# Edits to a minibinder against a DUF600 family protein

The target is a DUF600 family protein from Paenibacillus azoreducens.

Target sequence: MEKKMNDLYRIIAETIDQMIPVEWAEFYFNGEVENGEGGVFFFFKPINVDDYVYSLDIPNKYNINSNEYNQLENRLFKTTNDLKNIFLENGQEPWFSIHYETYL

Starting binder: MMSVYLLPPDLKIYVTGKAEGHDFKLVQVSRDRVMLYDPEKGVAILIEADEVRAAIEEYPDPDDVVEALVAAR

Predicted complex (target, then binder):
């Protein structure tokens, strides 16, 4: 079970990294998923910038192809739903957030 | 380094309010941090959760909560 959860954490981090088109220092990820419905979103801080960028603004802000971005977002959503189901199977709260920092 | 935080539902801050031409949301993103953001206009500001809780205690109207937090920025 712990290995399966760690794999899902890794996939979330890898997917978010692929969704962010610039160097970044950190992100905060929230998964608001229940019964296969809801949404996932994150906020990231570009390196050397004090502002955060909302994940839904990324395609417009950086001129990213919406189809490619949506595919990554769908993977993020599915992975989050899988992770939430593991939390529920273990009697844990379905709410979670992930904070990731890079060291540069 | 990656940290995973489990936020219990009864402690999670989630507020929607209007200020300065924005429809802002306050969402808790970690134990001690809240994001003040406008999902339509691309503004996102990280705020200490204690500051947000103090504003919620002071102002019953969510628009006033958000306006106070924006004004402090």
């Amino acid at each position: 079970m712990e290995k399966k959860m760690n794999d899902l954490y890794r996939i979330i981090a890898e997917t978010i990294d692929q969704m962010i088109p610039v160097e970044w220092a950190e992100f905060y990820f929230n998964g608001e998923v229940e019964n296969g419905e809801g949404g996932v979103f994150f906020f990231f801080k570009p390196i050397n910038v004090d502002d955060y960028v909302y994940s839904l603004d990324i395609p417009n802000k950086y001129n990213i192809n919406s189809n490619e971005y949506n595919q990554l977002e769908n993977r993020l959503f599915k992975t989050t739903n899988d992770l939430k189901n593991i939390f529920l199977e273990n009697g844990q709260e379905p709410w979670f957030s992930i904070h990731y920092e890079t060291y540069l | 380094m990656m940290s995973v935080y489990l936020l219990p539902p009864d402690l999670k801050i989630y507020v929607t309010g209007k200020a300065e031409g924005h429809d802002f949301k306050l969402v808790q993103v970690s134990r001690d941090r809240v994001m003040l953001y406008d999902p339509e206009k691309g503004v996102a500001i990280l705020i200490e959760a204690d500051e947000v809780r103090a504003a919620i205690e002071e102002y019953p109207d969510p628009d006033d909560v958000v306006e106070a937090l924006v004004a402090a920025r």

All structures and binding outcomes here are computer predictions, not measurements.

## The central aromatic surface and the binder's first strand

Carrying Y37G, the binder is predicted to bind worse than the starting design. Its Tyr37, on strand 4, lies against the target's Phe43 and Tyr54, and with glycine there the complex has no reliable placement. Losing the ring probably leaves this aromatic surface uncovered.

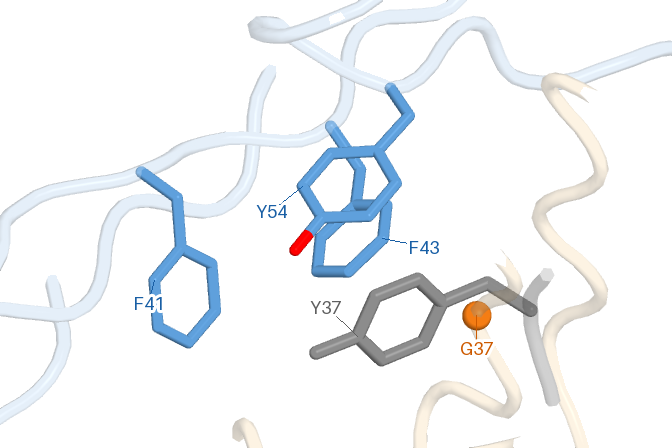
Y37G beside target Phe41, Phe43 and Tyr54, with the old side chain gray, the new one orange and target residues blue. Each close-up shows one of several predicted models, with close polar atoms joined by dashes; the text follows the consensus of the predictions, so the two can differ.

Under the Y5E variant, interaction with the target is predicted to be favored. Tyrosine and glutamate at this strand 1 position make the same backbone hydrogen bond to target Ser97, so the contacts do not explain the gain. Y5E is carried forward.

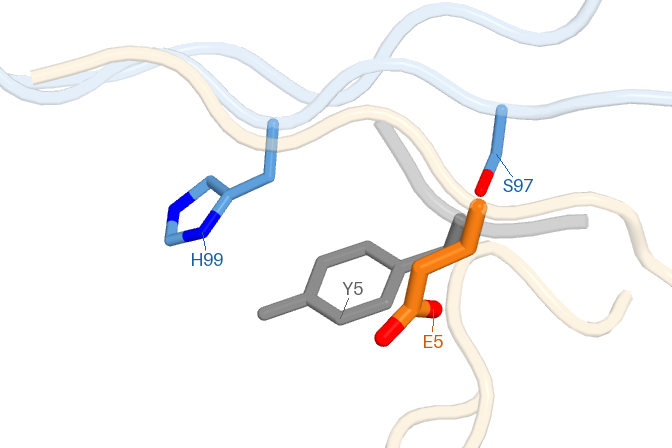
Y5E beside target Ser97 and His99.

E5L is evaluated next, and the computed call is unfavorable against the best design so far. Leucine also keeps the backbone bond to target Ser97. Since glutamate outdoes both tyrosine and leucine, the site may prefer a charged side chain to a hydrophobic one. Glu5 stays.

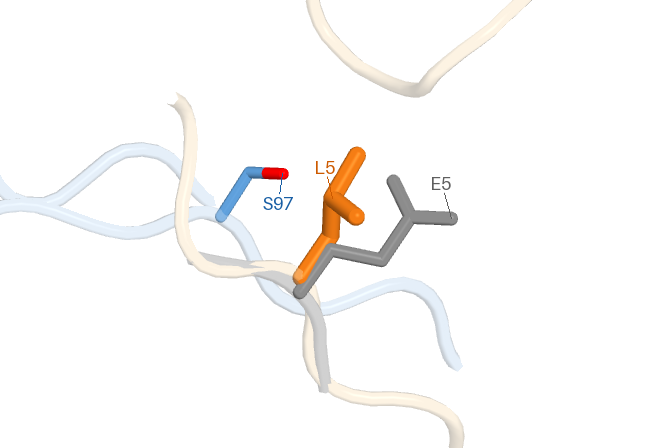
E5L beside target Ser97.

If M35H is introduced, the predicted verdict is a large impairment. The binder's Met35, on strand 4, nestles against target Phe43 and Tyr52, whereas the histidine variant finds no dependable fit. A flexible, nonpolar chain can presumably mold itself to these rings as a rigid, polar imidazole cannot.

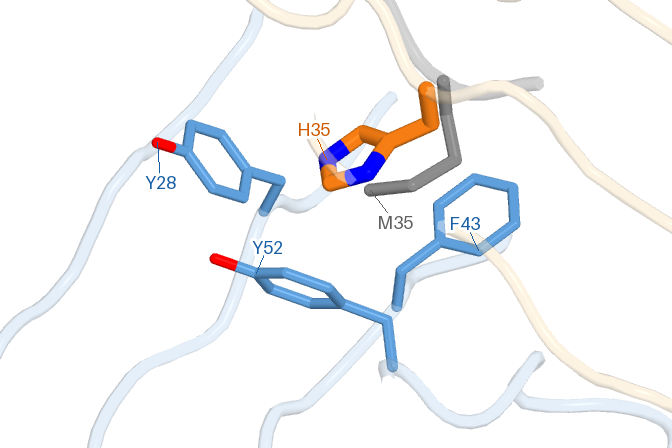
M35H, laid onto the earlier design's pose, beside target Tyr28, Phe43 and Tyr52.

In the double mutant V4I and Y37F, predicted binding is about the same, and neither edit is kept. The binder's Ile4 touches target Tyr9 and Ile98 as valine does, and its Phe37 still covers target Phe43 and Tyr54. Taken with Y37G, this suggests that the ring matters more than the hydroxyl, although Y37F is not tested alone.

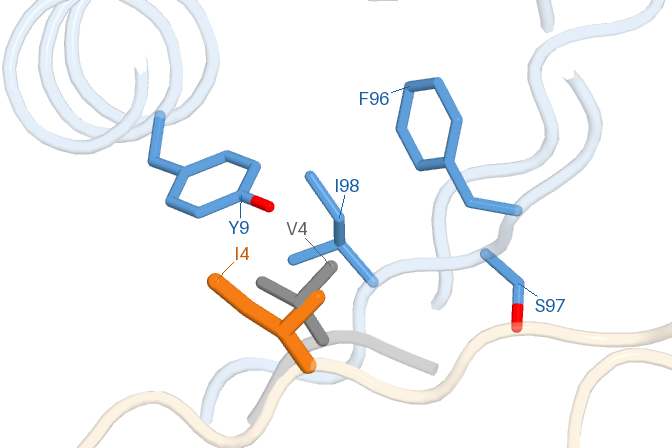
V4I beside target Tyr9, Phe96, Ser97 and Ile98.

## Strands 3 and 5 against the target's sheet

When V29Q is modeled, the complex is greatly destabilized. The binder's Val29, on strand 3, rests on target Tyr28 and Phe43 and forms a hydrogen bond involving backbone with target Ser97. Glutamine leaves the binding mode uncertain, probably because it pushes a longer, polar group into a snug hydrophobic site.

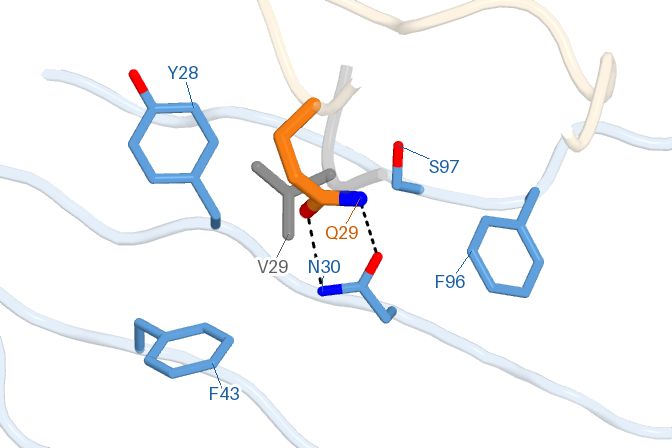
V29Q beside target Tyr28, Asn30, Phe43 and Ser97.

Carrying A44L, the binder is predicted to bind far worse than the best design so far. Its Ala44, on strand 5, touches target Phe43 and Tyr52 and pairs with the Tyr52 backbone. Leucine yields no convincing complex. With the backbones this close, there is likely room for little more than a methyl group.

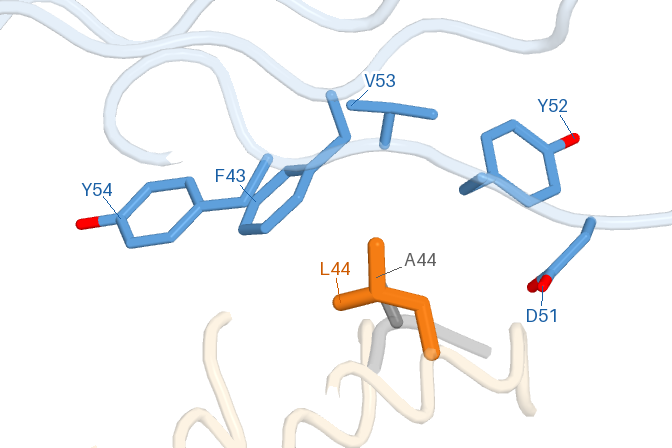
A44L beside target Phe43, Tyr52 and Tyr54.

Under the Q28A variant, the interaction is expected to be essentially unaffected. Alanine retains the binder's backbone hydrogen bond to target Asn30 and touches target Trp95, while binder Leu7 gains contact with target Phe96. The glutamine side chain appears dispensable, but the edit is not adopted.

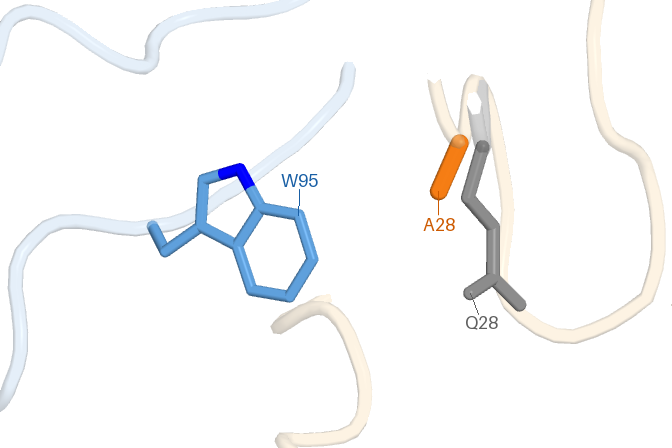
Q28A beside target Trp95.

E5L and A44I are evaluated together, and the computed call is strongly unfavorable. The binder can no longer be placed with confidence, leaving its backbone pairing with target Ser97 and Tyr52 in doubt. E5L is already unfavorable alone and isoleucine may crowd position 44, but this design cannot apportion the loss.

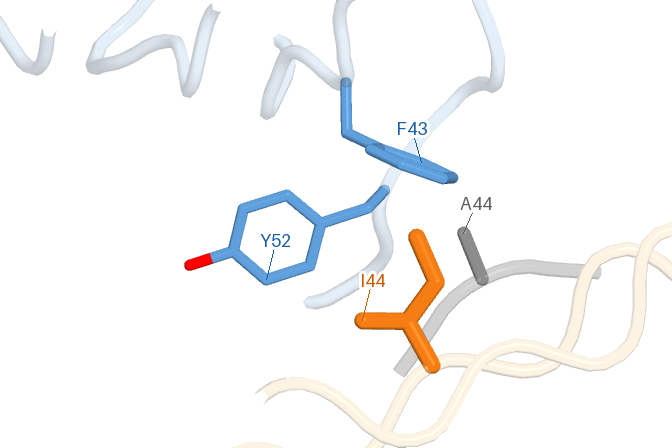
A44I beside target Phe43 and Tyr52.

If S30W is introduced, the predicted verdict is no real change. The binder's Ser30, on strand 3, touches only target Tyr28, while tryptophan also reaches Ser97, Ile98 and His99. Binder Arg33 gains packing and a hydrogen bond with target Tyr28 as well. The site evidently has room, yet the added contact brings no advantage, and serine remains.

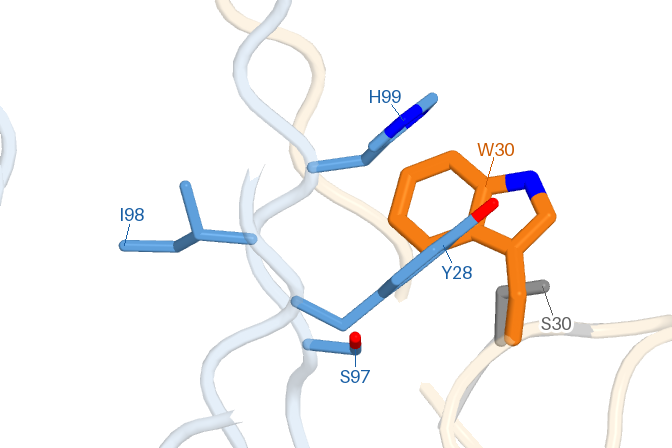
S30W beside target Tyr28, Ser97, Ile98 and His99.

In mutant V29K, predicted binding is sharply diminished. Valine's fit against target Tyr28 and Phe43 gives way to an ill-defined complex. Lysine and glutamine are both longer and more polar than valine, and burying a charge is costly, so the site seems to need a compact, nonpolar residue.

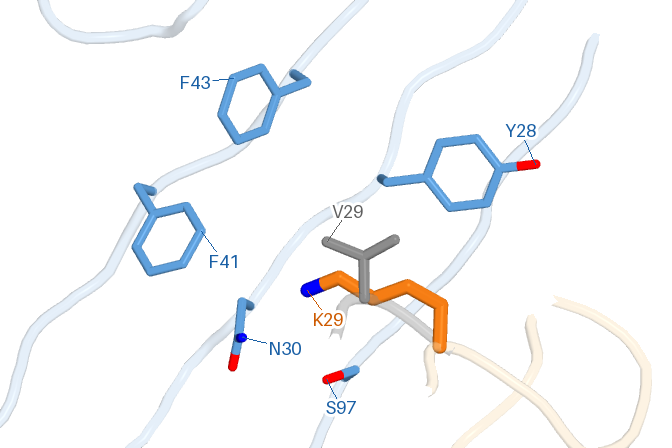
V29K beside target Tyr28, Phe41 and Phe43.

When L46Y is modeled, the complex is severely destabilized. The binder's Leu46, on strand 5, sits against target Tyr28 and Tyr52, and the tyrosine variant has no trustworthy pose. An aromatic neighborhood need not welcome another ring, which here may be too long and rigid to fit.

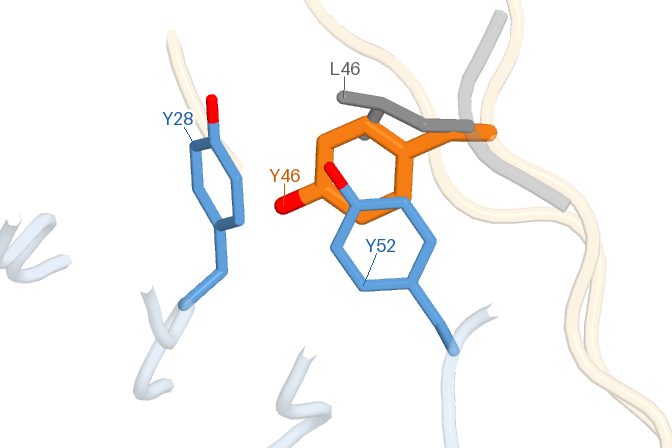
L46Y beside target Tyr28 and Tyr52.

Carrying K12M and A44L, the binder is predicted to bind far worse than the best design so far. Its loop residue Lys12 leans on target Trp95 and its Ala44 on target Phe43 and Tyr52, but the variant cannot be positioned reliably. A44L alone causes a similar loss, so the effect of removing the lysine's charge is unknown.

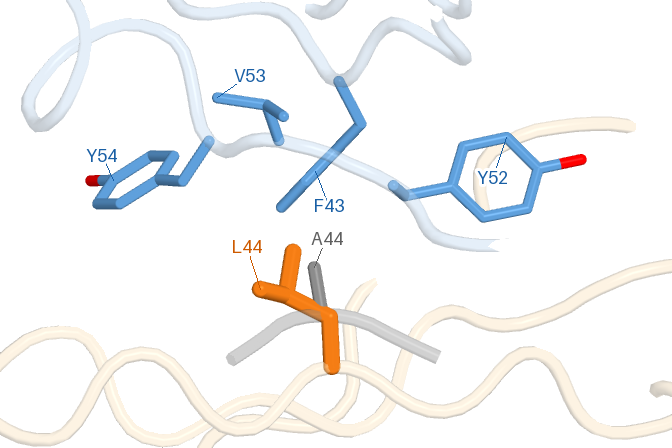
A44L beside target Phe43, Tyr52, Val53 and Tyr54.

Under the A44I variant, the interaction is predicted to be disfavored. Isoleucine touches target Val53 and Tyr54 in addition to Phe43 and Tyr52, but alanine's backbone bond to Tyr52 disappears. Binder Val27 loses target Phe43 and binder Pro39 loses target Tyr54, although binder Met1 gains target Tyr103. As with leucine, the extra bulk probably wedges the two surfaces apart.

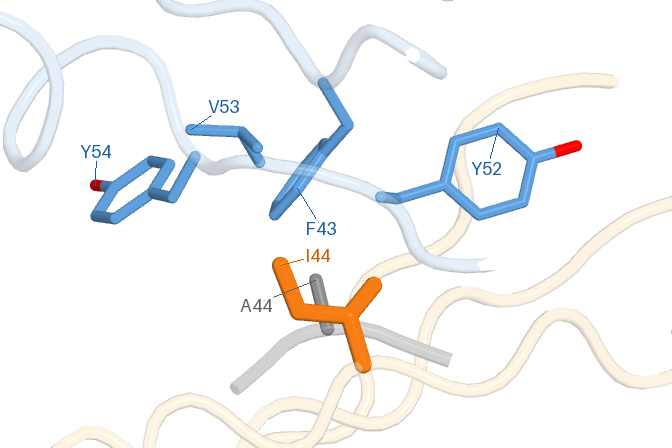
A44I beside target Phe43, Tyr52, Val53 and Tyr54.

## The rim of the interface

L6Q is evaluated next, and the computed call is neutral. At this strand 1 position, glutamine keeps leucine's contact with target Phe87 and adds a hydrogen bond to the backbone of target Glu93. The new bond may only offset lost hydrophobic character. Leu6 is retained.

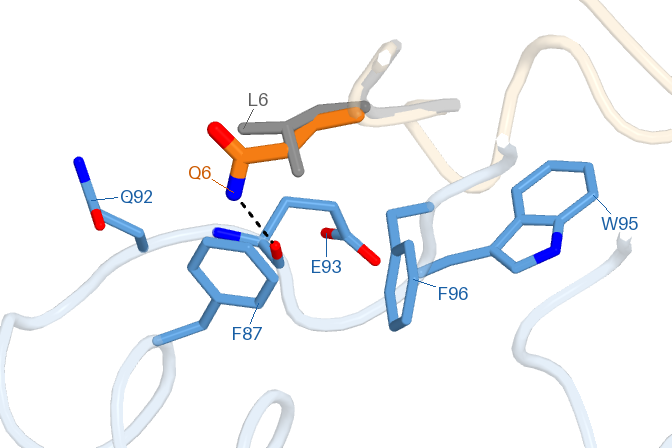
L6Q beside target Phe87, Glu93 and Trp95.

If K12R is introduced, the predicted verdict is a large improvement. In the best design so far, binder Lys12 lies on target Trp95 without the salt bridge to target Glu32 that it makes in the starting design. Arginine makes both contacts, plausibly because its longer side chain and broad guanidinium group reach the carboxylate more easily.

Other contacts shift too. Binder Arg33 and Met35 meet target Tyr28, and binder Tyr37 hydrogen-bonds to target Asp57. Meanwhile binder Gln28 loses its bond to target Asn30, and binder Pro39 and Ala44 lose packing on target Tyr54 and Tyr52, respectively. The gain may therefore extend beyond the salt bridge. K12R is carried forward.

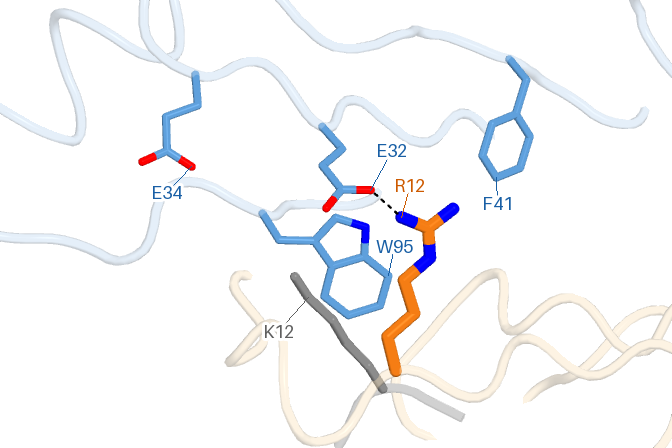
K12R beside target Glu32, Glu34, Phe41 and Trp95.

In the double mutant S30T and G42Q, predicted binding is preserved. Binder Thr30 touches target Tyr28 as serine does. On strand 5, Gly42 only grazes target Tyr52, Asp57 and Lys61, whereas glutamine lies against Asp57 and hydrogen-bonds to it. Binder Ala44 also regains its packing on target Tyr52. With no net benefit, neither edit is kept.

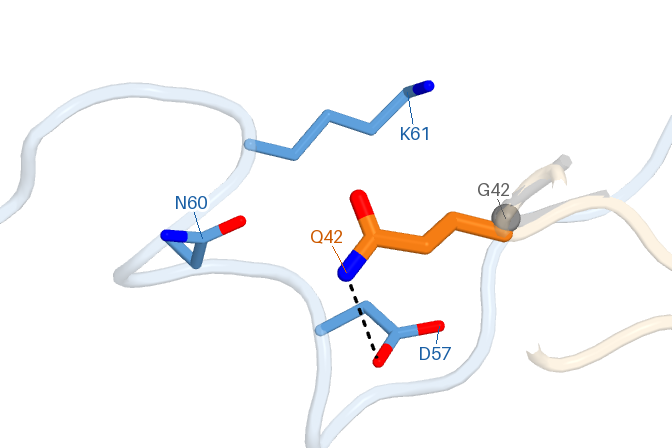
G42Q beside target Asp57, Asn60 and Lys61.

When R31P and I45T are modeled together, the complex is stabilized. The binder's loop residue Arg31 has no consistent target contact, and proline only brushes target Ser97. Binder position 45 skims target Asp51 as either isoleucine or threonine.

The larger changes are on strand 1, where Val4 trades target Ile98 for Phe96, Glu5 adds a hydrogen bond with target Ser97, and Leu6 moves from target Phe87 and Phe96 to Glu93. Proline may stiffen its loop and threonine may suit an exposed strand position, but the direct contacts do not explain the gain, and neither edit can be credited alone. Both are carried forward.

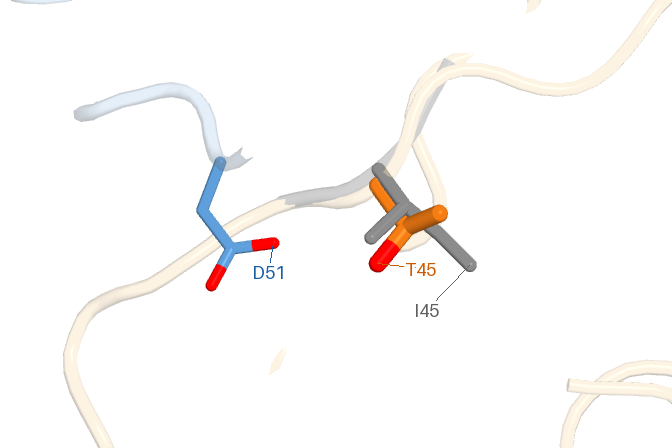
I45T beside target Asp51.

Carrying G42Q, the binder is predicted to bind like the best design so far. Glutamine again replaces glycine's glancing contacts with packing and a hydrogen bond at target Asp57. An exposed polar bond may be worth little more than the bonds to water it replaces. Gly42 stays.

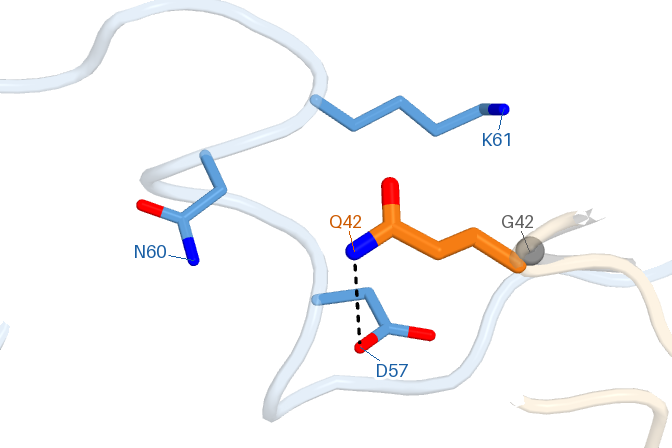
G42Q beside target Asp57, Asn60 and Lys61.

## The resulting interface

The best design overall carries Y5E, K12R, R31P and I45T. It is predicted to bind far better than the starting design, with a confidently modeled interface.

Final binder: MMSVELLPPDLRIYVTGKAEGHDFKLVQVSPDRVMLYDPEKGVATLIEADEVRAAIEEYPDPDDVVEALVAAR

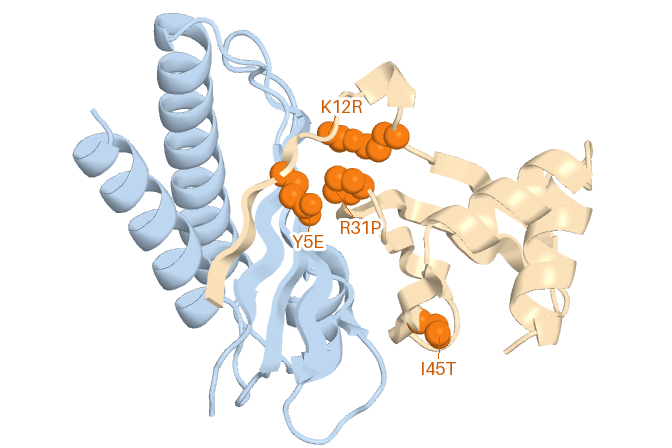
The whole final complex, with the target pale blue, the binder pale orange and side chains that differ from the start as orange spheres.

The predictions favor a binder whose first strand and adjoining loop pair, through the backbone of positions 1, 3, 5 and 7, with target Glu101, His99, Ser97 and Trp95. Glutamate is the best residue tried at binder position 5. At binder position 12, arginine is preferred to lysine and forms a salt bridge with target Glu32.

They also favor closely fitted nonpolar side chains over the target's Tyr28, Phe43, Tyr52 and Tyr54: a compact valine at binder position 29, a flexible methionine at 35, an aromatic ring at 37, a small alanine at 44 and leucine at 46. The changes to avoid are long polar or charged residues at 29, histidine at 35, loss of the ring at 37, added bulk at 44 and tyrosine at 46. Binder positions 6, 28, 30 and 42 tolerate the substitutions tried, but extra contacts there bring no predicted gain.